# Mutating a minibinder against a LytTr domain protein

The target was a LytTr DNA-binding domain-containing protein from Arcicella.

Target sequence: MNLQPLRPAPFGNFTVKVINLLGKKYLLVPDQAKMRRVLLKDIVRLEGVRNYTLIHLTNGEVMISSRTLKVYDYVLEGADFLRIHKAHLINMKCLHRYEAEGMFAVMQNKDKISISRRKRKDFQDRIAIK

Starting binder sequence: QKYKLSLSSARMLLKILIDAKRESEEKGDEDEEKEIKKFKRRTVRMIKNIIKNSKEKKEFEEILEKLEKIYQ

Every structure and every effect on binding described here was computed, and none was measured in an experiment.

Variant 1. The binder mutations D19->E/E23->D/K48->R gave a predicted gain in binding. In helix 1, the shorter D23 kept the salt bridge to target R50 and also packed against it, while the longer E19 just reached target R50 and Y52. In helix 2, position 48 stayed clear of the target, but M46 gained contact with target V62. A closer fit around R50 may have helped, though no mutation was tested alone. This became the working design.

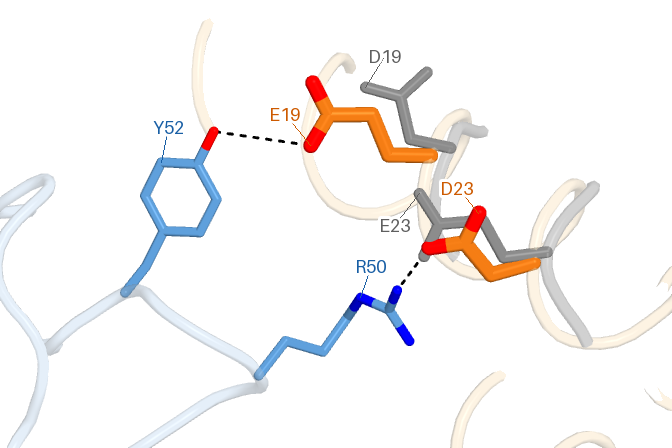
Binder mutations E23->D and D19->E, with old side chains in gray, new ones in orange, and target R50 and Y52 in blue. Here and below, any dashes link polar atoms that lie close in one sampled model; only those that persist from model to model count as bonds in the text.

Variant 2. With Y3->F/S8->R/A20->V, the modelled interaction got weaker, and the mutations were dropped. F3 grazed target G60 as the tyrosine had, R8 added packing to the hydrogen bond with target Q32, and V20 still lay against target R50. Binder S9 lost its packing on target I64, but these modest changes did not clearly explain the result.

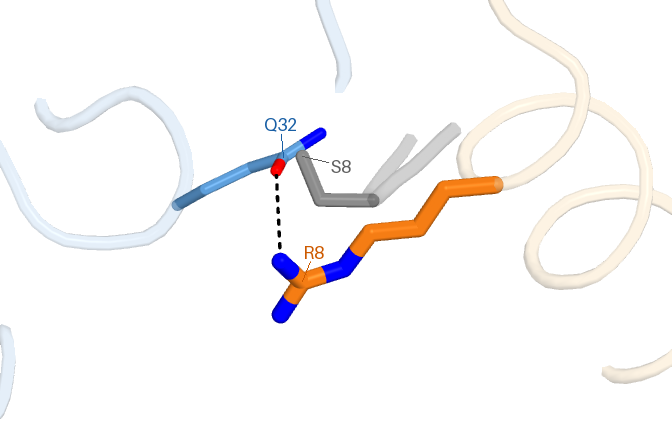
Binder mutation S8->R beside target Q32.

Variant 3. S8->G/R42->K/Y71->F was predicted to impair binding and was not kept. Glycine removed the hydrogen bond to target Q32 and may have loosened helix 1. K42 preserved the salt bridge to target E47 but sat near the positive target R45, and binder M46 left target V62. Position 71, in helix 3, had no lasting target contact in either form.

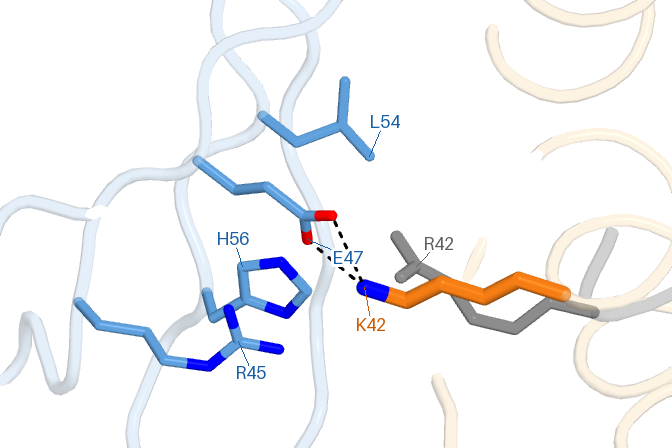
Binder mutation R42->K among target R45, E47, L54 and H56.

Variant 4. K2->N left predicted binding about the same, so the working design stood. Either side chain in this N-terminal loop only brushed target G60. Binder S9 again lost its packing on target I64, which suggested that this contact mattered little.

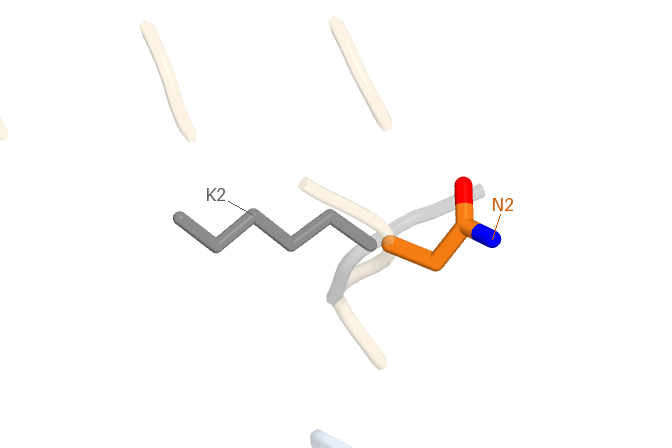
Binder mutation K2->N, with no target residue near enough to draw.

Variant 5. K2->Q/K4->L/R42->L brought a predicted loss and was discarded. L42 could not form the salt bridge to target E47. In the loop, L4 kept the backbone hydrogen bond to target G60 but lost the one to V62, while Q2 remained peripheral. Binder L5 and S9 also came away from target V62 and I64, so the loop, the missing charge pair or both could have been responsible.

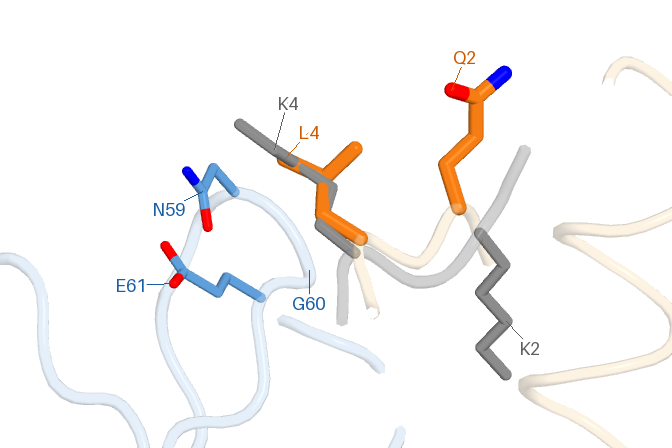
Binder mutations K4->L and K2->Q alongside target N59, G60 and E61.

Variant 6. L5->F/M12->Q/R42->L made the modelled interaction much weaker. The bulkier F5 scarcely met target V62, where leucine had packed, and the polar Q12 retained target I64 but lost Y52. The salt bridge from position 42 to target E47 disappeared, as did contacts made by binder S8, S9 and M46. Damage at several sites probably added up, and the variant was set aside.

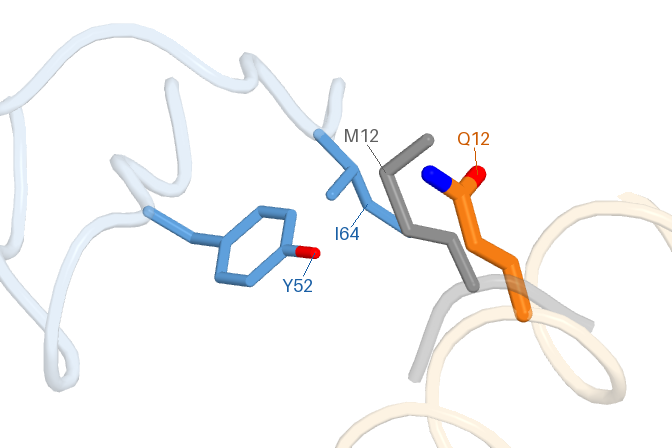
Binder mutation M12->Q near target Y52 and I64.

Variant 7. K4->R/S9->L/M12->I produced a large predicted loss and was rejected. R4 preserved the loop's backbone hydrogen bonds, and L9 reached target V62 as well as I64. However, I12 lost target Y52 and only skimmed I64, and binder L5, S8 and L13 lost contacts too. A branched isoleucine may have been unable to span the surface that the long, flexible methionine covered.

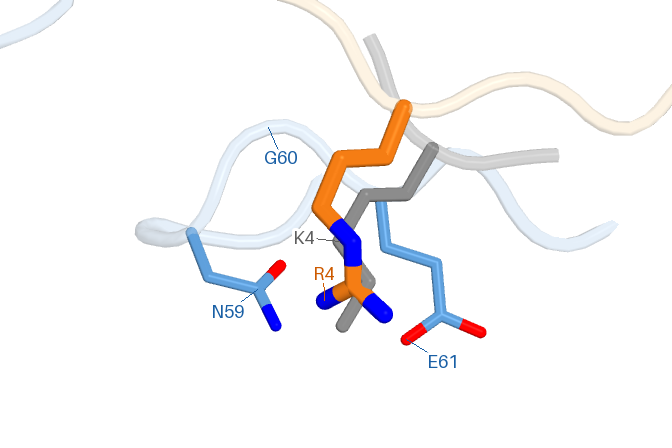
Binder mutation K4->R with target N59, G60 and E61.

Variant 8. K2->Y/K15->Q/I16->V was predicted to impair binding severely, leaving the working design in place. The binder shifted on the target, and position 15 traded a light touch on target Y52 for equally faint ones on Q4, P5 and L6. Y2 still grazed target G60, and V16 still packed on Y52. The smaller valine may have seated helix 1 differently, although its effect was not isolated.

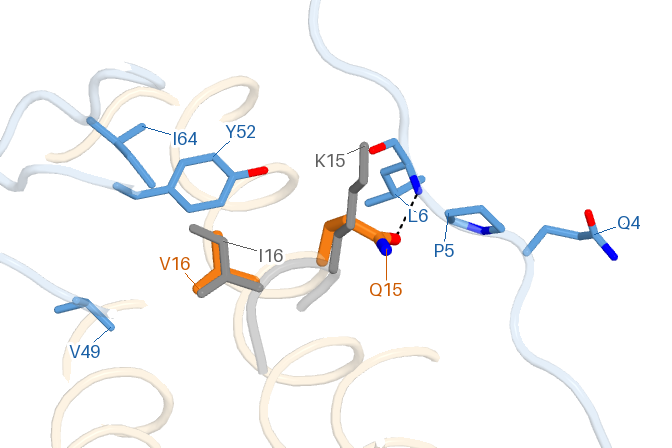
Binder mutations I16->V and K15->Q with target Q4, P5, L6, V49, Y52 and I64, the old binder overlaid on the new pose.

Variant 9. I16->Y alone made the modelled interaction far weaker and was dropped. Isoleucine had packed on target Y52, and tyrosine touched V49 and R50 as well. Yet binder D23 lost its packing on target R50, and binder M46 lost target V62. The ring was probably too bulky for this site, making its own contacts at the expense of the surrounding fit.

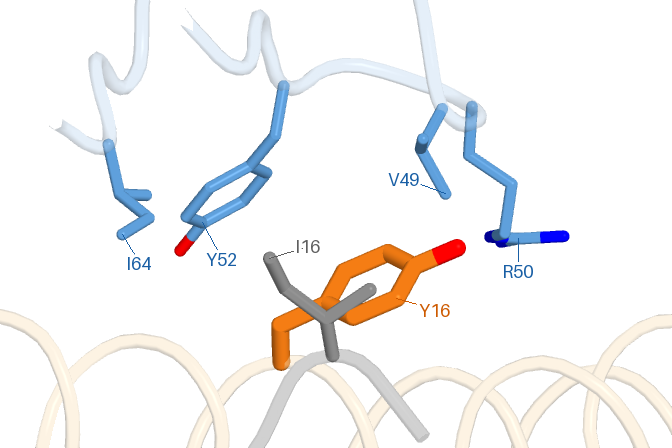
Binder mutation I16->Y among target V49, R50, Y52 and I64.

Variant 10. E35->K alone made the modelled interaction stronger and joined the working design. This helix 2 glutamate had made no stable target contact, whereas the lysine lay near target K86, a pairing that would ordinarily repel. Binder S9 also lost its packing on target I64. The contacts did not explain the gain.

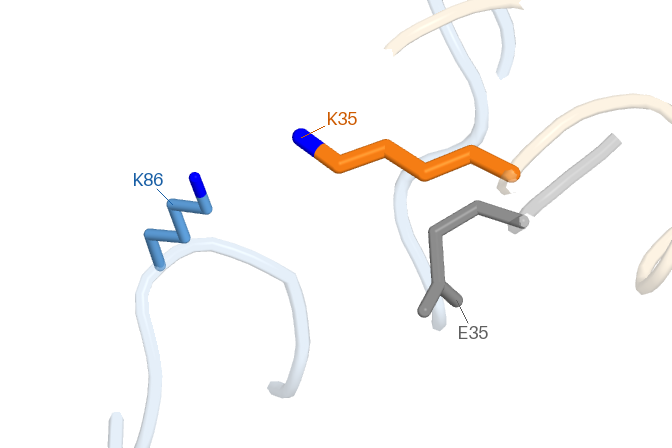
Binder mutation E35->K beside target K86.

Variant 11. K4->R/S8->G/S9->Q made no appreciable difference to predicted binding and was not adopted. R4 added packing on target N59 and G60 and a hydrogen bond to the N59 backbone. Where serine had made only glancing contacts, Q9 hydrogen bonded to target E61 and the backbone of V62. Position 8 touched target Q32 lightly before and after, but glycine's poor fit to a helix may have offset the new bonds.

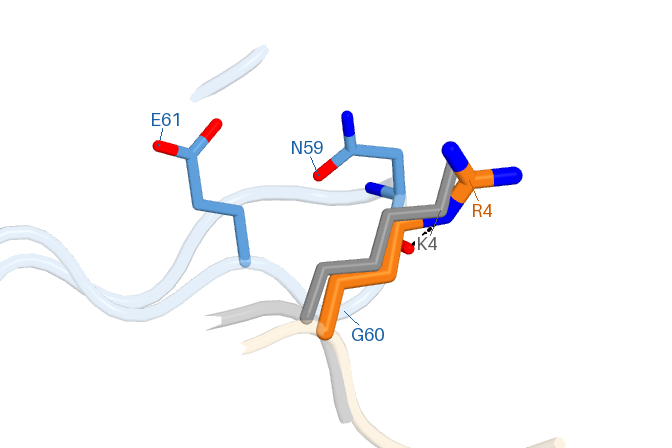
Binder mutation K4->R next to target N59, G60 and E61.

Variant 12. M12->Q/A20->Q/E32->R led to a large predicted loss and was discarded. The binder could not be placed reliably, so its new contacts were unknown. Previously, M12 had packed on target I64, A20 had lain against target R50, and E32 had formed a salt bridge with that arginine. Reversing the charge at position 32 plausibly turned attraction into repulsion, though either glutamine could have contributed.

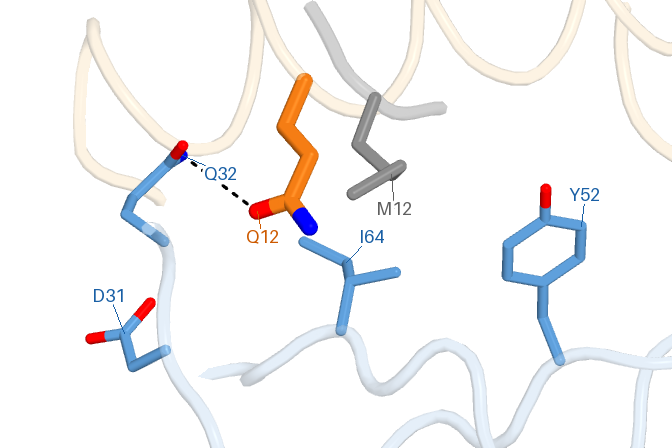
Binder mutation M12->Q with target D31, Q32, Y52 and I64.

Variant 13. With Q1->P/E19->Y/E32->L, predicted binding fell sharply, and the working design was retained. No dependable bound arrangement emerged. Q1 had been free of the target and E19 had only brushed target R50 and Y52, so the clearest casualty was the salt bridge from E32 to R50. Removing two acidic side chains near that arginine was a likely cause.

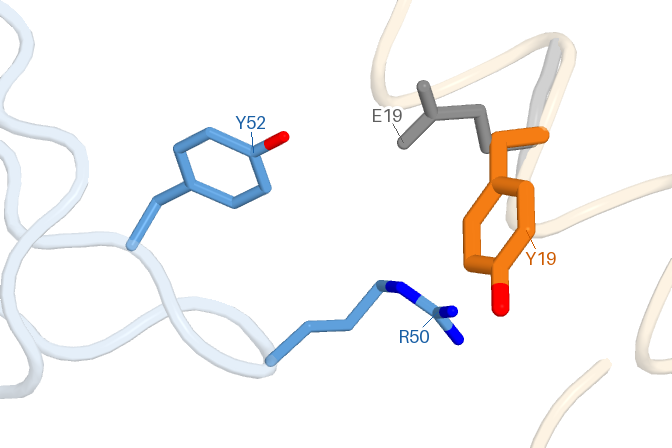
Binder mutation E19->Y near target R50 and Y52, with the variant superimposed on the earlier design's pose.

Variant 14. K4->R/S9->Q/S24->I was predicted to improve binding and became the working design. R4 kept its backbone hydrogen bonds and extended its packing from target E61 to N59 and G60. Q9, longer than serine, hydrogen bonded to target E61 and the V62 backbone and packed on I64. I24 had no lasting target contact, but binder I36 now met target R50. Since variant 11 shared R4 and Q9, the difference presumably came from keeping S8, adding I24 or both.

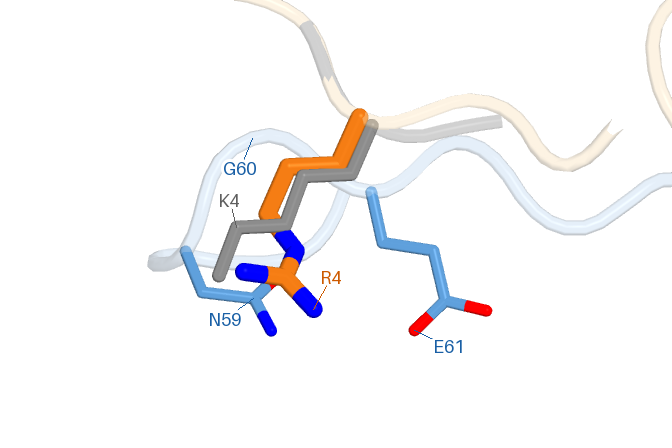
Binder mutation K4->R alongside target N59, G60 and E61.

Variant 15. After K15->E/I16->L/E19->I, the modelled interaction got much weaker, and none of the mutations was kept. I19 could not make the hydrogen bond that E19 had by then formed with target Y52. Position 15 lost its light contact with that tyrosine, and binder M12 also came off it. L16 packed on target V49 as well as Y52, which apparently did not make up for the disruption around the ring.

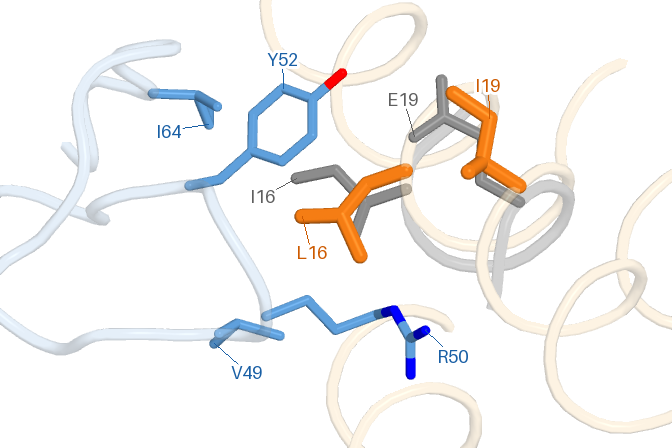
Binder mutations I16->L and E19->I among target V49, R50, Y52 and I64.

Variant 16. L17->N was roughly neutral for predicted binding and was not carried forward. Neither residue at this helix 1 position engaged the target steadily. Elsewhere, binder M46 gained target V62 while binder L5 lost it, and binder I36 left target R50, changes that may have balanced out.

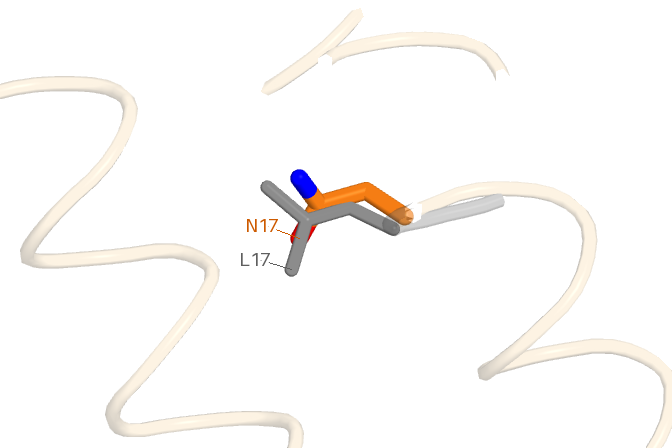
Binder mutation L17->N, with no target residue close enough to show.

Variant 17. Y3->R/R4->Y/E32->Y resulted in a predicted loss and was set aside. R3 gained a salt bridge to target D111, and Y4 kept the backbone hydrogen bonds but lost target N59. Y32 gave up the salt bridge to target R50, and binder D23 and I36 stopped packing there. Although binder E19 now paired with R50, the new charge pairs seemed not to replace what had been lost.

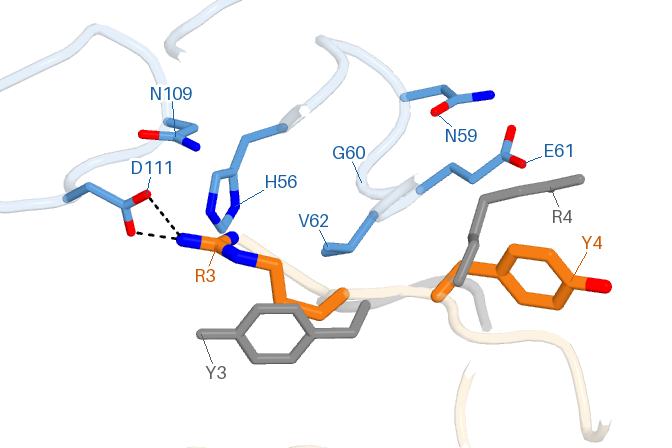
Binder mutations R4->Y and Y3->R with target residues including N59, G60, E61, V62 and D111.

Variant 18. K2->N, this time on the updated working design, left the modelled interaction essentially unchanged and was not adopted. Lysine had skimmed target G60, and asparagine skimmed N59 as well. Binder M12 lost its packing on target Y52, so losing that contact alone was unlikely to explain the large drops in variants 6, 7 and 15.

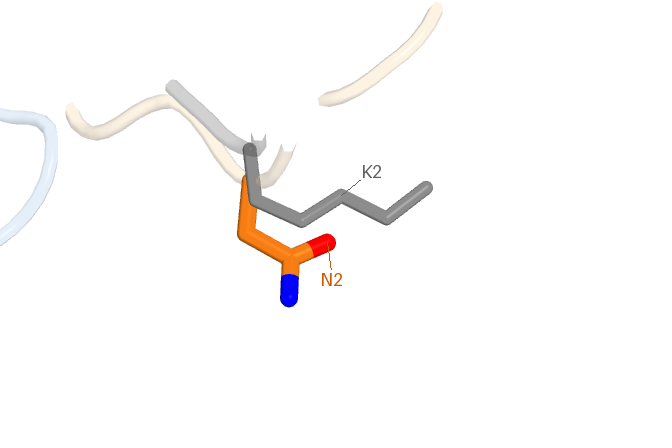
Binder mutation K2->N, without any target residue in drawing range.

Variant 19. I16->V/D23->E/R42->I was predicted to impair binding greatly and was rejected. The binder's placement was too uncertain to reveal new contacts. The mutations shortened the side chain against target Y52, restored the starting glutamate beside target R50, and removed the charge that had paired with target E47. Their separate effects could not be told apart.

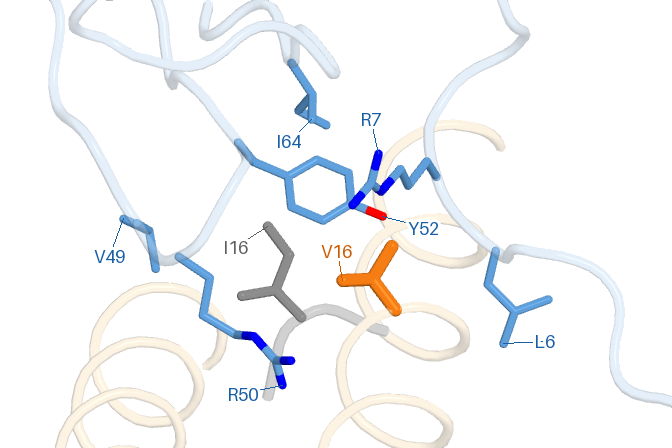
Binder mutation I16->V with target L6, R7, V49, R50, Y52 and I64.

The best design overall was variant 14, which carried K4->R/S9->Q/D19->E/E23->D/S24->I/E35->K/K48->R relative to the start. Its predicted binding was far stronger than that of the starting design, and its interface was modelled with confidence.

Final binder sequence: QKYRLSLSQARMLLKILIEAKRDIEEKGDEDEEKKIKKFKRRTVRMIRNIIKNSKEKKEFEEILEKLEKIYQ

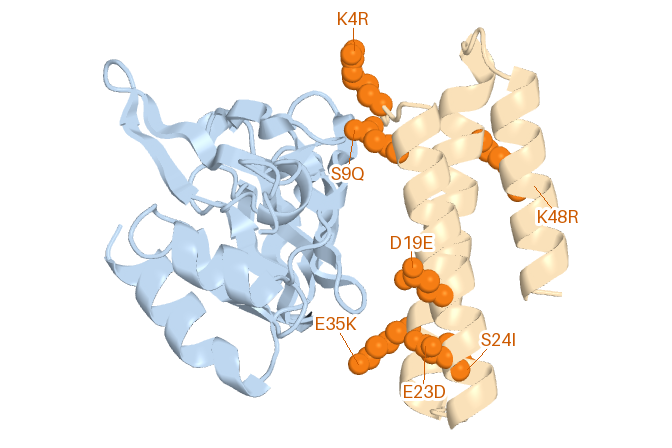
The whole final complex, with the target in pale blue, the binder in pale orange, and side chains that differ from the start as orange spheres.

Against this target, the predictions favored well-fitted hydrophobic packing flanked by polar contacts. Binder L5, M12, L13, I16 and F39 covered target V62, I64, Y52, V49 and L54. Isoleucine was preferred at position 16 and methionine at 12: every variant that changed either suffered a large predicted loss, although only I16->Y was tested alone. Along target residues 59 to 62, the favored design used backbone hydrogen bonds from R4 and the long polar side chain of Q9, with S8 nearby hydrogen bonding to target Q32.

The predictions also favored acidic side chains at binder positions 23 and 32 around target R50, a small alanine at 20, glutamate at 19 beside target Y52, and arginine at 42 opposite target E47. All of these preferences were inferred from combined mutations. Lysine at 35 helped on its own for unclear reasons, while positions 2 and 17 tolerated asparagine. The changes to avoid, by these predictions, were a bulky ring at 16, a polar or branched replacement for M12, loss of the charge at 32 or 42, and probably glycine at 8.